Scientist: The target is cobyrinic acid a,c-diamide synthase from Cyanophyceae, and the site is awkward. Its greasy residues, F112, L113, I115, L150, L151 and F158, sit among the acids D116, E119, D154 and E157. A binder has to bury the first group without leaving the second unanswered.
Target sequence: MIISFNNLKGGCGKSTSSVHICRYLLDKGYLVALVDSDSQATSSRWMEQLNEGIVKPKVFRLTDPDLIIDELPLIARNMDYTIIDGAGGLAEVQRATLLLADVVLIPIQPSFLDIDASEEMIKAVRRARTIRNGLPLAYTFLTRIVPNTLLLKDSLEFLKTFEDVPLLSTVIPQRQIAADVMGQGYTLFDEKSRPAKDLVKAYTNLFREVLDGSSHHSPS
Starting binder, 86 residues: MEKEKDLYRFVILFELFVLEFVERIEEGASDEDLKEFFEFGMKFFKRRMRRKGLDREEVEEFIRKKYKDNPEKQELLLRFFRFLYN

The predicted pose of the binder on its target:
């Protein structure tokens, strides 16, 4: 199963989400690959920096759209899950990802520019669905929520207008600990502080909503 | 129905911009920074109106209808929106 995190805007939590779904699935005993397709290499560097004894997926860096098309199916064939940390702003890399993913997750911050950019991402999904006869499954979710109920309310209201790319009900709050754990060689699952446990709970709810709600039946 | 969704999305997105502008004022942004953000927003929403085929009267009427019960927000949004035409 290929799950991709995509958005046209950087800094929206793609790498954090990608790293943490990998850990969630590894803890459940699945074979997991992480494909880092972003020019900043944040998720692959995160995996390299993990402290000894912390479980990690098999890691690949694919930033060329032709290599994504050629290699991603081969990587996924040997895995239960392949997680793609999608490139921000690279249309050819994003298009290659959308042609191959089973599920696309679109993290969005609650700002007018990030919300506007979500429309272009949704159009890209629709274009892929025309080519692939209705695939990929795709969802949006709000990340980096700061305490401002008006921005959150308007973001929810806007995103709910896209019935064909549903908004997930779980929101991911902004917490400094998410930035801190990478530098310490940890994931949020390895950190025992209250803020980390709250984020783990939020991410766990998000991943269950996607994986249980998608009900994706892989042929065996 | 597509036109009404475009009006709805435009007005929500415009409200997000106005809220972010007010937040920058409250955080003590400089007059130069506020001017740059405001001018960026005005160009952005002018372009969106052309792209979506929305006219001034349609948007203003939608703002009045959506915020019928909130006259302060209605007035604030209409004030900012009218700068597109100054």
């Amino acid at each position: 199963m290929i799950i991709s995190f995509n958005n046209l805007k950087g800094g929206c939590g793609k790498s954090t989400s990608s790293v943490h779904i990998c850990r969630y699935l590894l803890d459940k005993g699945y074979l997991v690959a992480l494909v880092d397709s972003d020019s900043q290499a944040t998720s692959s560097r995160w995996m390299e920096q993990l402290n000894e004894g912390i479980v990690k997926p098999k890691v690949f860096r694919l930033t060329d759209p032709d290599l994504i098309i050629d290699e991603l199916p081969l990587i996924a064939r040997n895995m239960d899950y392949t997680i793609i940390d999608g490139a921000g702003g690279l249309a050819e890399v994003q298009r290659a990802t959308l042609l191959l993913a089973d599920v696309v997750l679109i993290p969005i911050q609650p700002s007018f520019l990030d919300i506007d950019a979500s429309e272009e991402m949704i159009k890209a999904v629709r274009r892929a669905r025309t080519i692939r006869n209705g695939l990929p499954l795709a969802y949006t979710f709000l990340t980096r929520i700061v305490p401002n109920t008006l921005l959150l309310k308007d973001s929810l209201e806007f995103l709910k207008t896209f019935e064909d790319v549903p908004l997930l009900s779980t929101v991911i709050p902004q917490r400094q600990i998410a930035a801190d754990v990478m530098g310490q060689g940890y994931t949020l699952f390895d950190e025992k502080s209250r803020p980390a446990k709250d984020l783990v709970k939020a991410y766990t709810n998000l991943f269950r909503e996607v994986l249980d709600g998608s009900s994706h039946h892989s042929p065996s | 129905m597509e036109k009404e969704k475009d009006l709805y999305r435009f007005v929500i997105l415009f409200e997000l911009f106005v809220l972010e502008f007010v937040e920058r004022i409250e955080e003590g942004a400089s007059d130069e920074d506020l001017k740059e953000f405001f001018e960026f927003g005005m160009k952005f929403f002018k372009r969106r109106m052309r792209r979506k085929g929305l006219d001034r009267e349609e948007v203003e009427e939608f703002i009045r209808k959506k915020y019928k019960d909130n006259p302060e927000k209605q007035e604030l949004l209409l004030r900012f929106f009218r700068f597109l035409y100054n």

Colleague: Helix 1 of the binder carries most of the contact, and helix 2 adds aromatic side chains over the target's F112 and basic ones near D116 and E119. Bear in mind that both the structures and the effects we discuss come from computation on modelled interfaces; no experiment has tested them.

Scientist: Round one is I12Y/L19F/K66I. The first two sit on helix 1, the third on helix 3. What happens?

Colleague: Predicted binding is strongly reduced, so the starting design remains the working design. I12 packs against the target's D154, E157 and F158, and Y12 loses D154. L19 covers L150 and L151, while F19 keeps only L150. K66 forms a salt bridge with E157, which I66 cannot do. Losing that charge pairing probably hurts, though the three changes can't be separated.

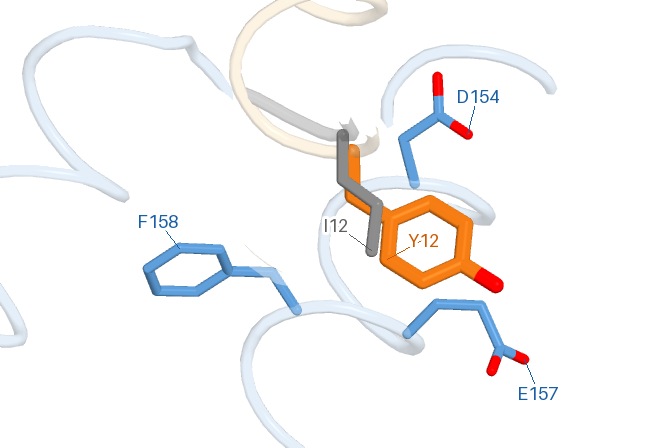
Close-up of I12Y with the target's D154, E157 and F158; the old side chain is gray, the new one orange and the target blue. The close-ups each come from a single predicted structure, whose polar contacts are dashed; only those that persist from model to model count as bonds in the text.

Scientist: Next, L16K/E20N on helix 1 with F45H on helix 2. L16 lies against the target's F112, I115, L151 and D154.

Colleague: Predicted binding falls sharply, and the working design stands. E20 also hydrogen-bonds to the backbone of F112, and F45 packs on that same phenylalanine. The variant's modelled placement is too uncertain to read new contacts from. A likely factor is the charged lysine replacing a leucine in a largely greasy pocket, but the other two replacements may share the blame.

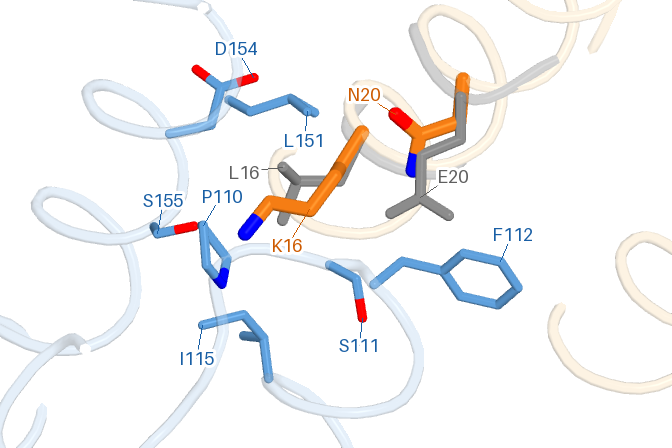
Close-up of L16K and E20N, laid onto the earlier design's pose, with the target's P110, S111, F112, I115, L151, D154 and S155.

Scientist: Now a single replacement, E15H. E15 is on helix 1, beside the target's D154.

Colleague: Predicted binding is improved, and E15H is carried forward. E15 packs on D154 but sets one negative charge near another. H15 still packs there and gains a hydrogen bond to D154. Removing the repulsion plausibly explains the gain, and here no other edit confuses the picture.

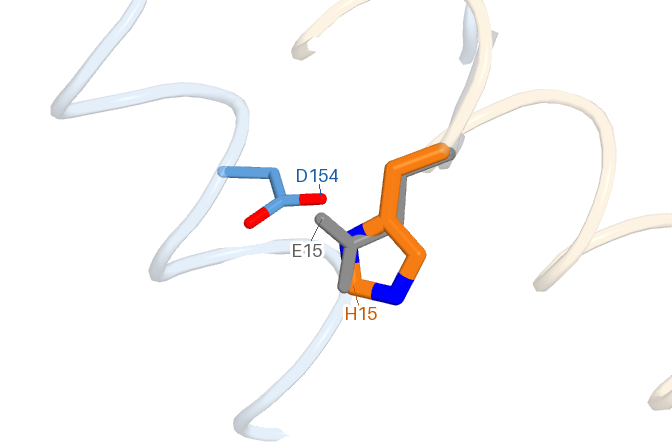
Close-up of E15H with the target's D154.

Scientist: Another single one: R82A, on helix 4.

Colleague: Predicted binding is essentially unchanged, and R82A is not kept. Neither R82 nor A82 has a steady contact with the target, which fits the flat result. The binder's F44 does lose its packing on L113 in this model, with no visible cost.

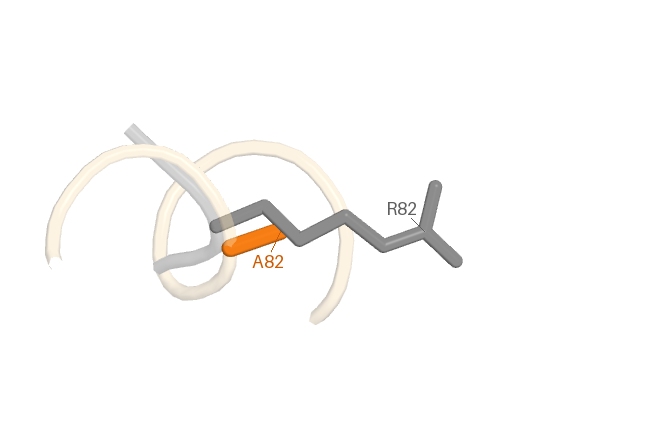
Close-up of R82A, with no target residue near enough to be drawn.

Scientist: Then E23G/F40W/R48S. E23 is on helix 1 and hydrogen-bonds to the target's N148; the other two are on helix 2.

Colleague: That set leaves predicted binding much reduced, so it is dropped. W40 still packs on F112 and L113, as F40 does. G23 loses the hydrogen bond to N148, and S48 loses R48's salt bridges with D116 and E119. The loss of polar partners is the likelier cause, with no way to divide it between E23G and R48S.

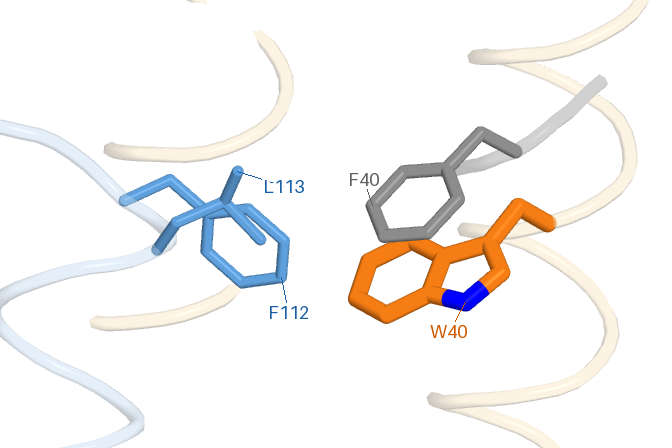
Close-up of F40W with the target's F112 and L113.

Scientist: What about L13M/L19I/E20A, all on helix 1? L13 packs on the target's F112, I115 and D116.

Colleague: Predicted binding is reduced, plainly though not drastically, and the working design stays put. M13 touches D116 and F158 but gives up F112 and I115. I19 keeps L150 and L151. A20 loses both the packing on S111 and the hydrogen bond to the backbone of F112. Poorer cover of the greasy patch and the missing hydrogen bond may both contribute.

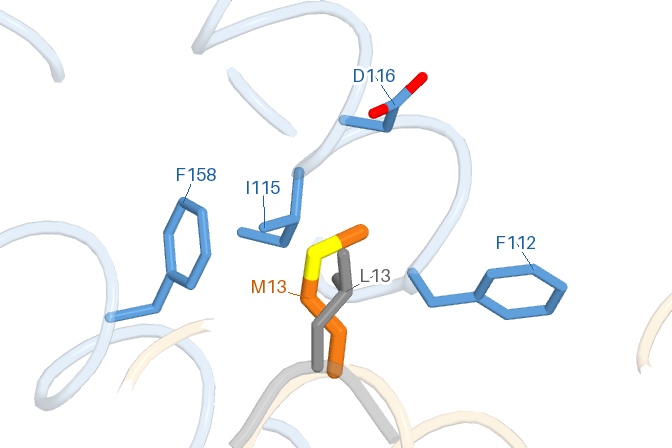
Close-up of L13M with the target's F112, I115, D116 and F158.

Scientist: Next is R9L/L13W/E20V, again on helix 1. R9 reaches the target's F158, T161 and F162.

Colleague: Predicted binding drops heavily, and nothing is carried forward. R9 hydrogen-bonds to T161, both to its side chain and to its backbone, and leucine cannot replace that. Valine likewise cannot make E20's hydrogen bond to F112's backbone. The bulk of W13 may add to the trouble, but the model settles on no reliable placement, so the shares stay unknown.

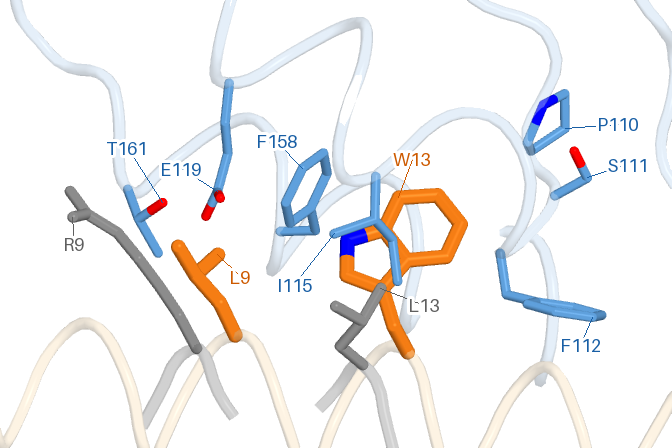
Close-up of L13W and R9L with the target's P110, S111, F112, I115, E119, F158 and T161.

Scientist: Moving to helix 2: K35Q/F44I/R51E. F44 packs on the target's F112, L113 and D116, and R51 has a salt bridge with D116.

Colleague: Predicted binding is improved, and all three enter the working design. I44 keeps F112 and D116 but not L113. E51 gives up the salt bridge and only grazes K123. Meanwhile the binder's R47 pairs with D116 and K52 with E119, so the target's acids are still answered, which may be why losing R51 is tolerated. Position 35 has no steady contact either way. Which replacement brings the gain is not resolved.

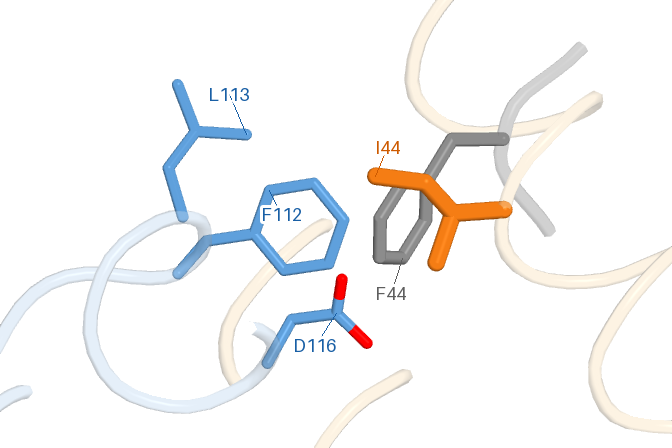
Close-up of F44I with the target's F112, L113 and D116.

Scientist: On that design, L16Y/L19E/E51Q. The first two are on helix 1, the third on helix 2.

Colleague: Predicted binding is far lower, so the working design keeps L16, L19 and E51. Y16 actually gains contacts, with hydrogen bonds to S155 and to the backbone of P110 and S111, and it retains L16's packing. E19, however, hardly meets L150 and L151. A charged side chain against two leucines is a plausible culprit, although Y16 is not cleared. Q51 merely loses a faint contact with K123.

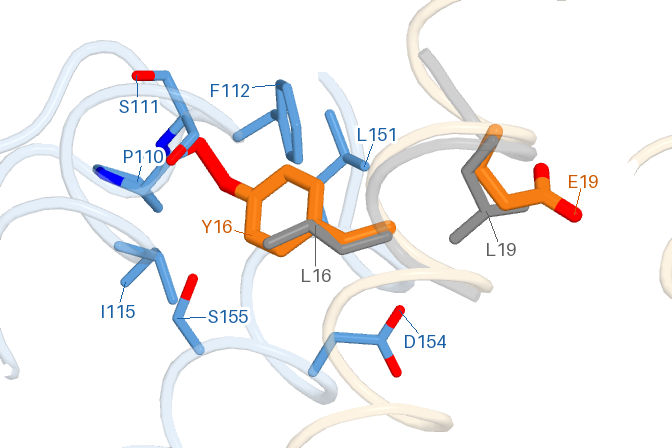
Close-up of L16Y and L19E with the target's P110, S111, F112, I115, L151, D154 and S155.

Scientist: And I12K/L13H/E51W? That puts two polar side chains on helix 1 and an aromatic one on helix 2.

Colleague: Predicted binding is again strongly reduced, and the set is discarded. I12 packs on D154, E157 and F158, and L13 on F112, I115, D116 and F158. Trading both for polar groups probably sacrifices greasy burial, even with acids nearby for K12. The pose is unreliable, so W51's part can't be judged.

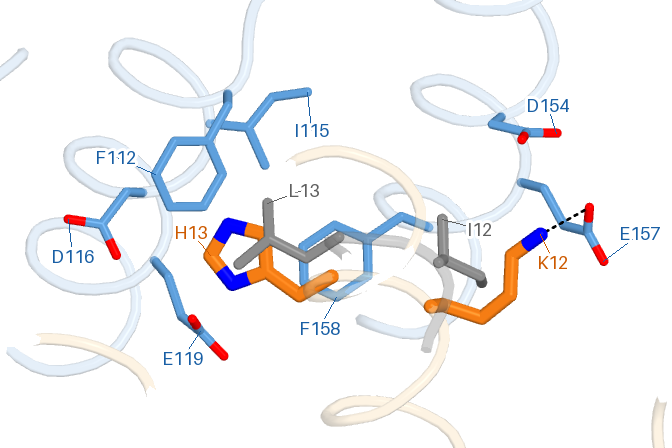
Close-up of L13H and I12K with the target's F112, I115, D116, E119, D154, E157 and F158.

Scientist: M49A alone, on helix 2?

Colleague: No real change in predicted binding, and M49 stays. Neither side chain has a steady contact with the target, so a flat result is unsurprising. The binder's D6 no longer sits close to E119, a like-charge contact, but that brings no visible benefit.

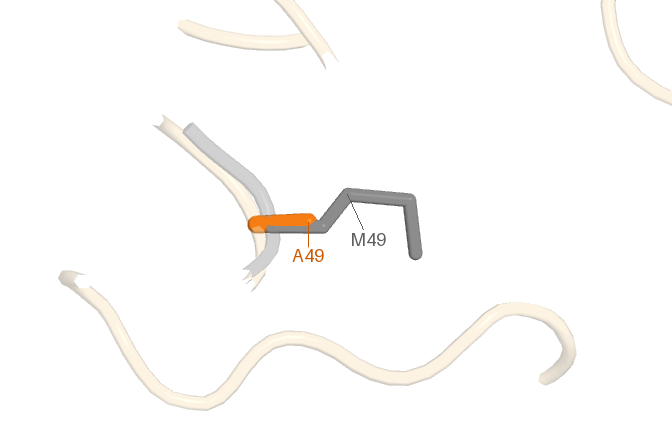
Close-up of M49A, with no target residue near enough to be drawn.

Scientist: Now R9H/L13E on helix 1, with K66A on helix 3.

Colleague: Predicted binding is much reduced, and the working design is kept. R9 holds T161 through hydrogen bonds, L13 packs among F112, I115, D116 and F158, and K66 pairs with E157. E13 would put a negative charge beside D116 and among greasy neighbors, a likely problem. The model gives no dependable pose, and all three positions may matter.

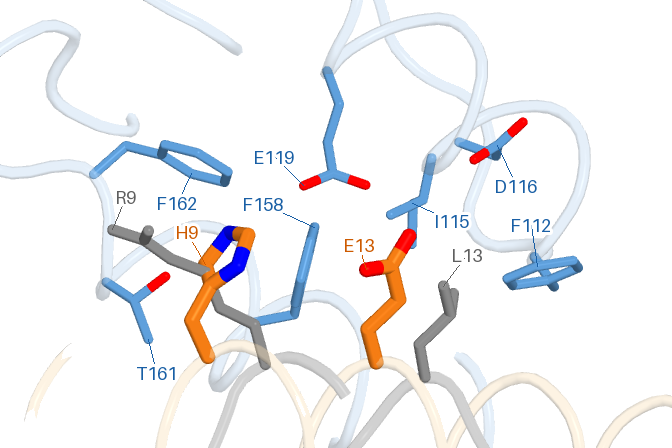
Close-up of R9H and L13E with the target's F112, I115, D116, E119, F158, T161 and F162.

Scientist: L16M/K68R/Y85F next. Position 16 is on helix 1, 68 in a loop and 85 on helix 4.

Colleague: Predicted binding is improved, and all three are carried forward. M16 packs on the same residues as L16: S111, F112, I115, L151 and D154. The backbone hydrogen bond from position 16 to D154 disappears, and L13 loses F158. Positions 68 and 85 have no steady target contact before or after. The contacts therefore don't explain the gain; they show only that methionine suits this pocket.

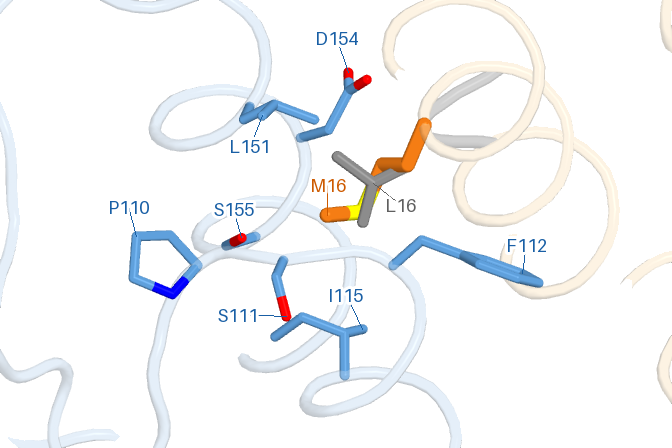
Close-up of L16M with the target's P110, S111, F112, I115, L151, D154 and S155.

Scientist: L19I by itself, on helix 1?

Colleague: Predicted binding is unchanged, and L19 remains. Both side chains pack on L150 and L151, and they are similar in size and greasiness. That suggests the earlier loss with L13M/L19I/E20A owes more to the other two replacements.

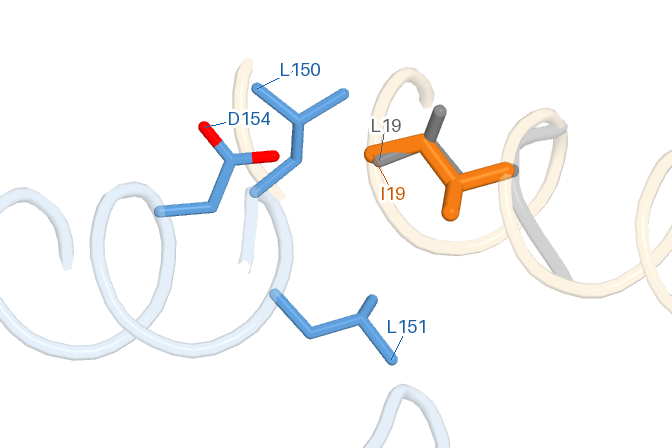
Close-up of L19I with the target's L150, L151 and D154.

Scientist: And K5R/F37H/R47T, the first on helix 1 and the others on helix 2?

Colleague: Predicted binding is about the same, so the set is not adopted. R5 grazes T161 and E163 just as K5 does. H37 loses F37's packing on F112, and T47 loses R47's salt bridge with D116. Other binder residues still cover F112 and R48 still pairs with D116, which may cushion both losses.

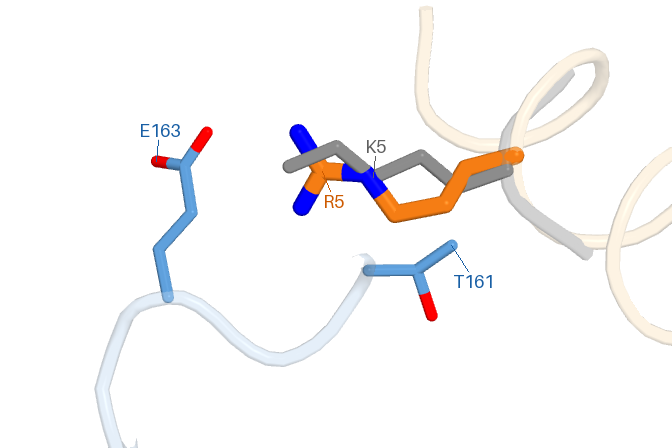
Close-up of K5R with the target's T161 and E163.

Scientist: So where does the working design end up?

Colleague: It carries E15H, K35Q, F44I, R51E, L16M, K68R and Y85F, and its predicted binding is far better than the starting design's.
Final binder: MEKEKDLYRFVILFHMFVLEFVERIEEGASDEDLQEFFEFGMKIFKRRMREKGLDREEVEEFIRKKYRDNPEKQELLLRFFRFLFN

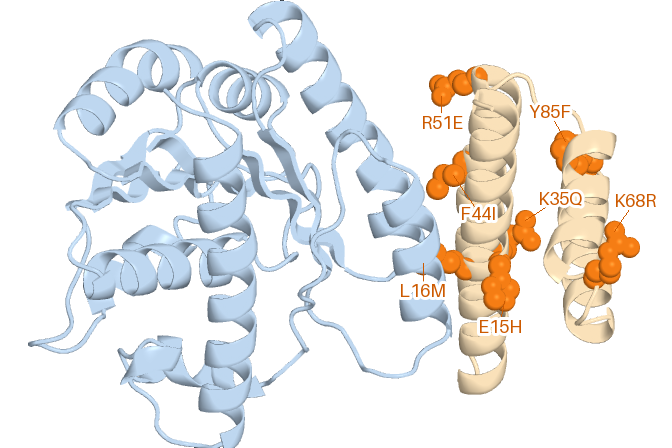
The whole final complex, target pale blue and binder pale orange, with the side chains that differ from the start as orange spheres.

Scientist: What does this target want from a binder?

Colleague: The predictions favor a greasy stripe on helix 1. Position 13 does best as leucine: M, W, H and E all come with losses, though always alongside other edits. Position 16 accepts leucine or methionine, while the sets with lysine or tyrosine fare badly. Position 19 takes leucine or isoleucine equally well; phenylalanine and glutamate appear only in losing sets. Isoleucine is the safe choice at 12.

Around that stripe, polar partners matter. Histidine at 15 suits D154 better than glutamate does, the clearest single lesson here. R9, E20, R48 and K66 look worth keeping for their hydrogen bonds or salt bridges, since every set that removes one loses predicted binding, but none is tested alone. On helix 2, isoleucine works at 44, and F37 and R47 seem more forgiving. Avoid putting charge against the leucines, or acids beside the target's acids without a basic partner close by.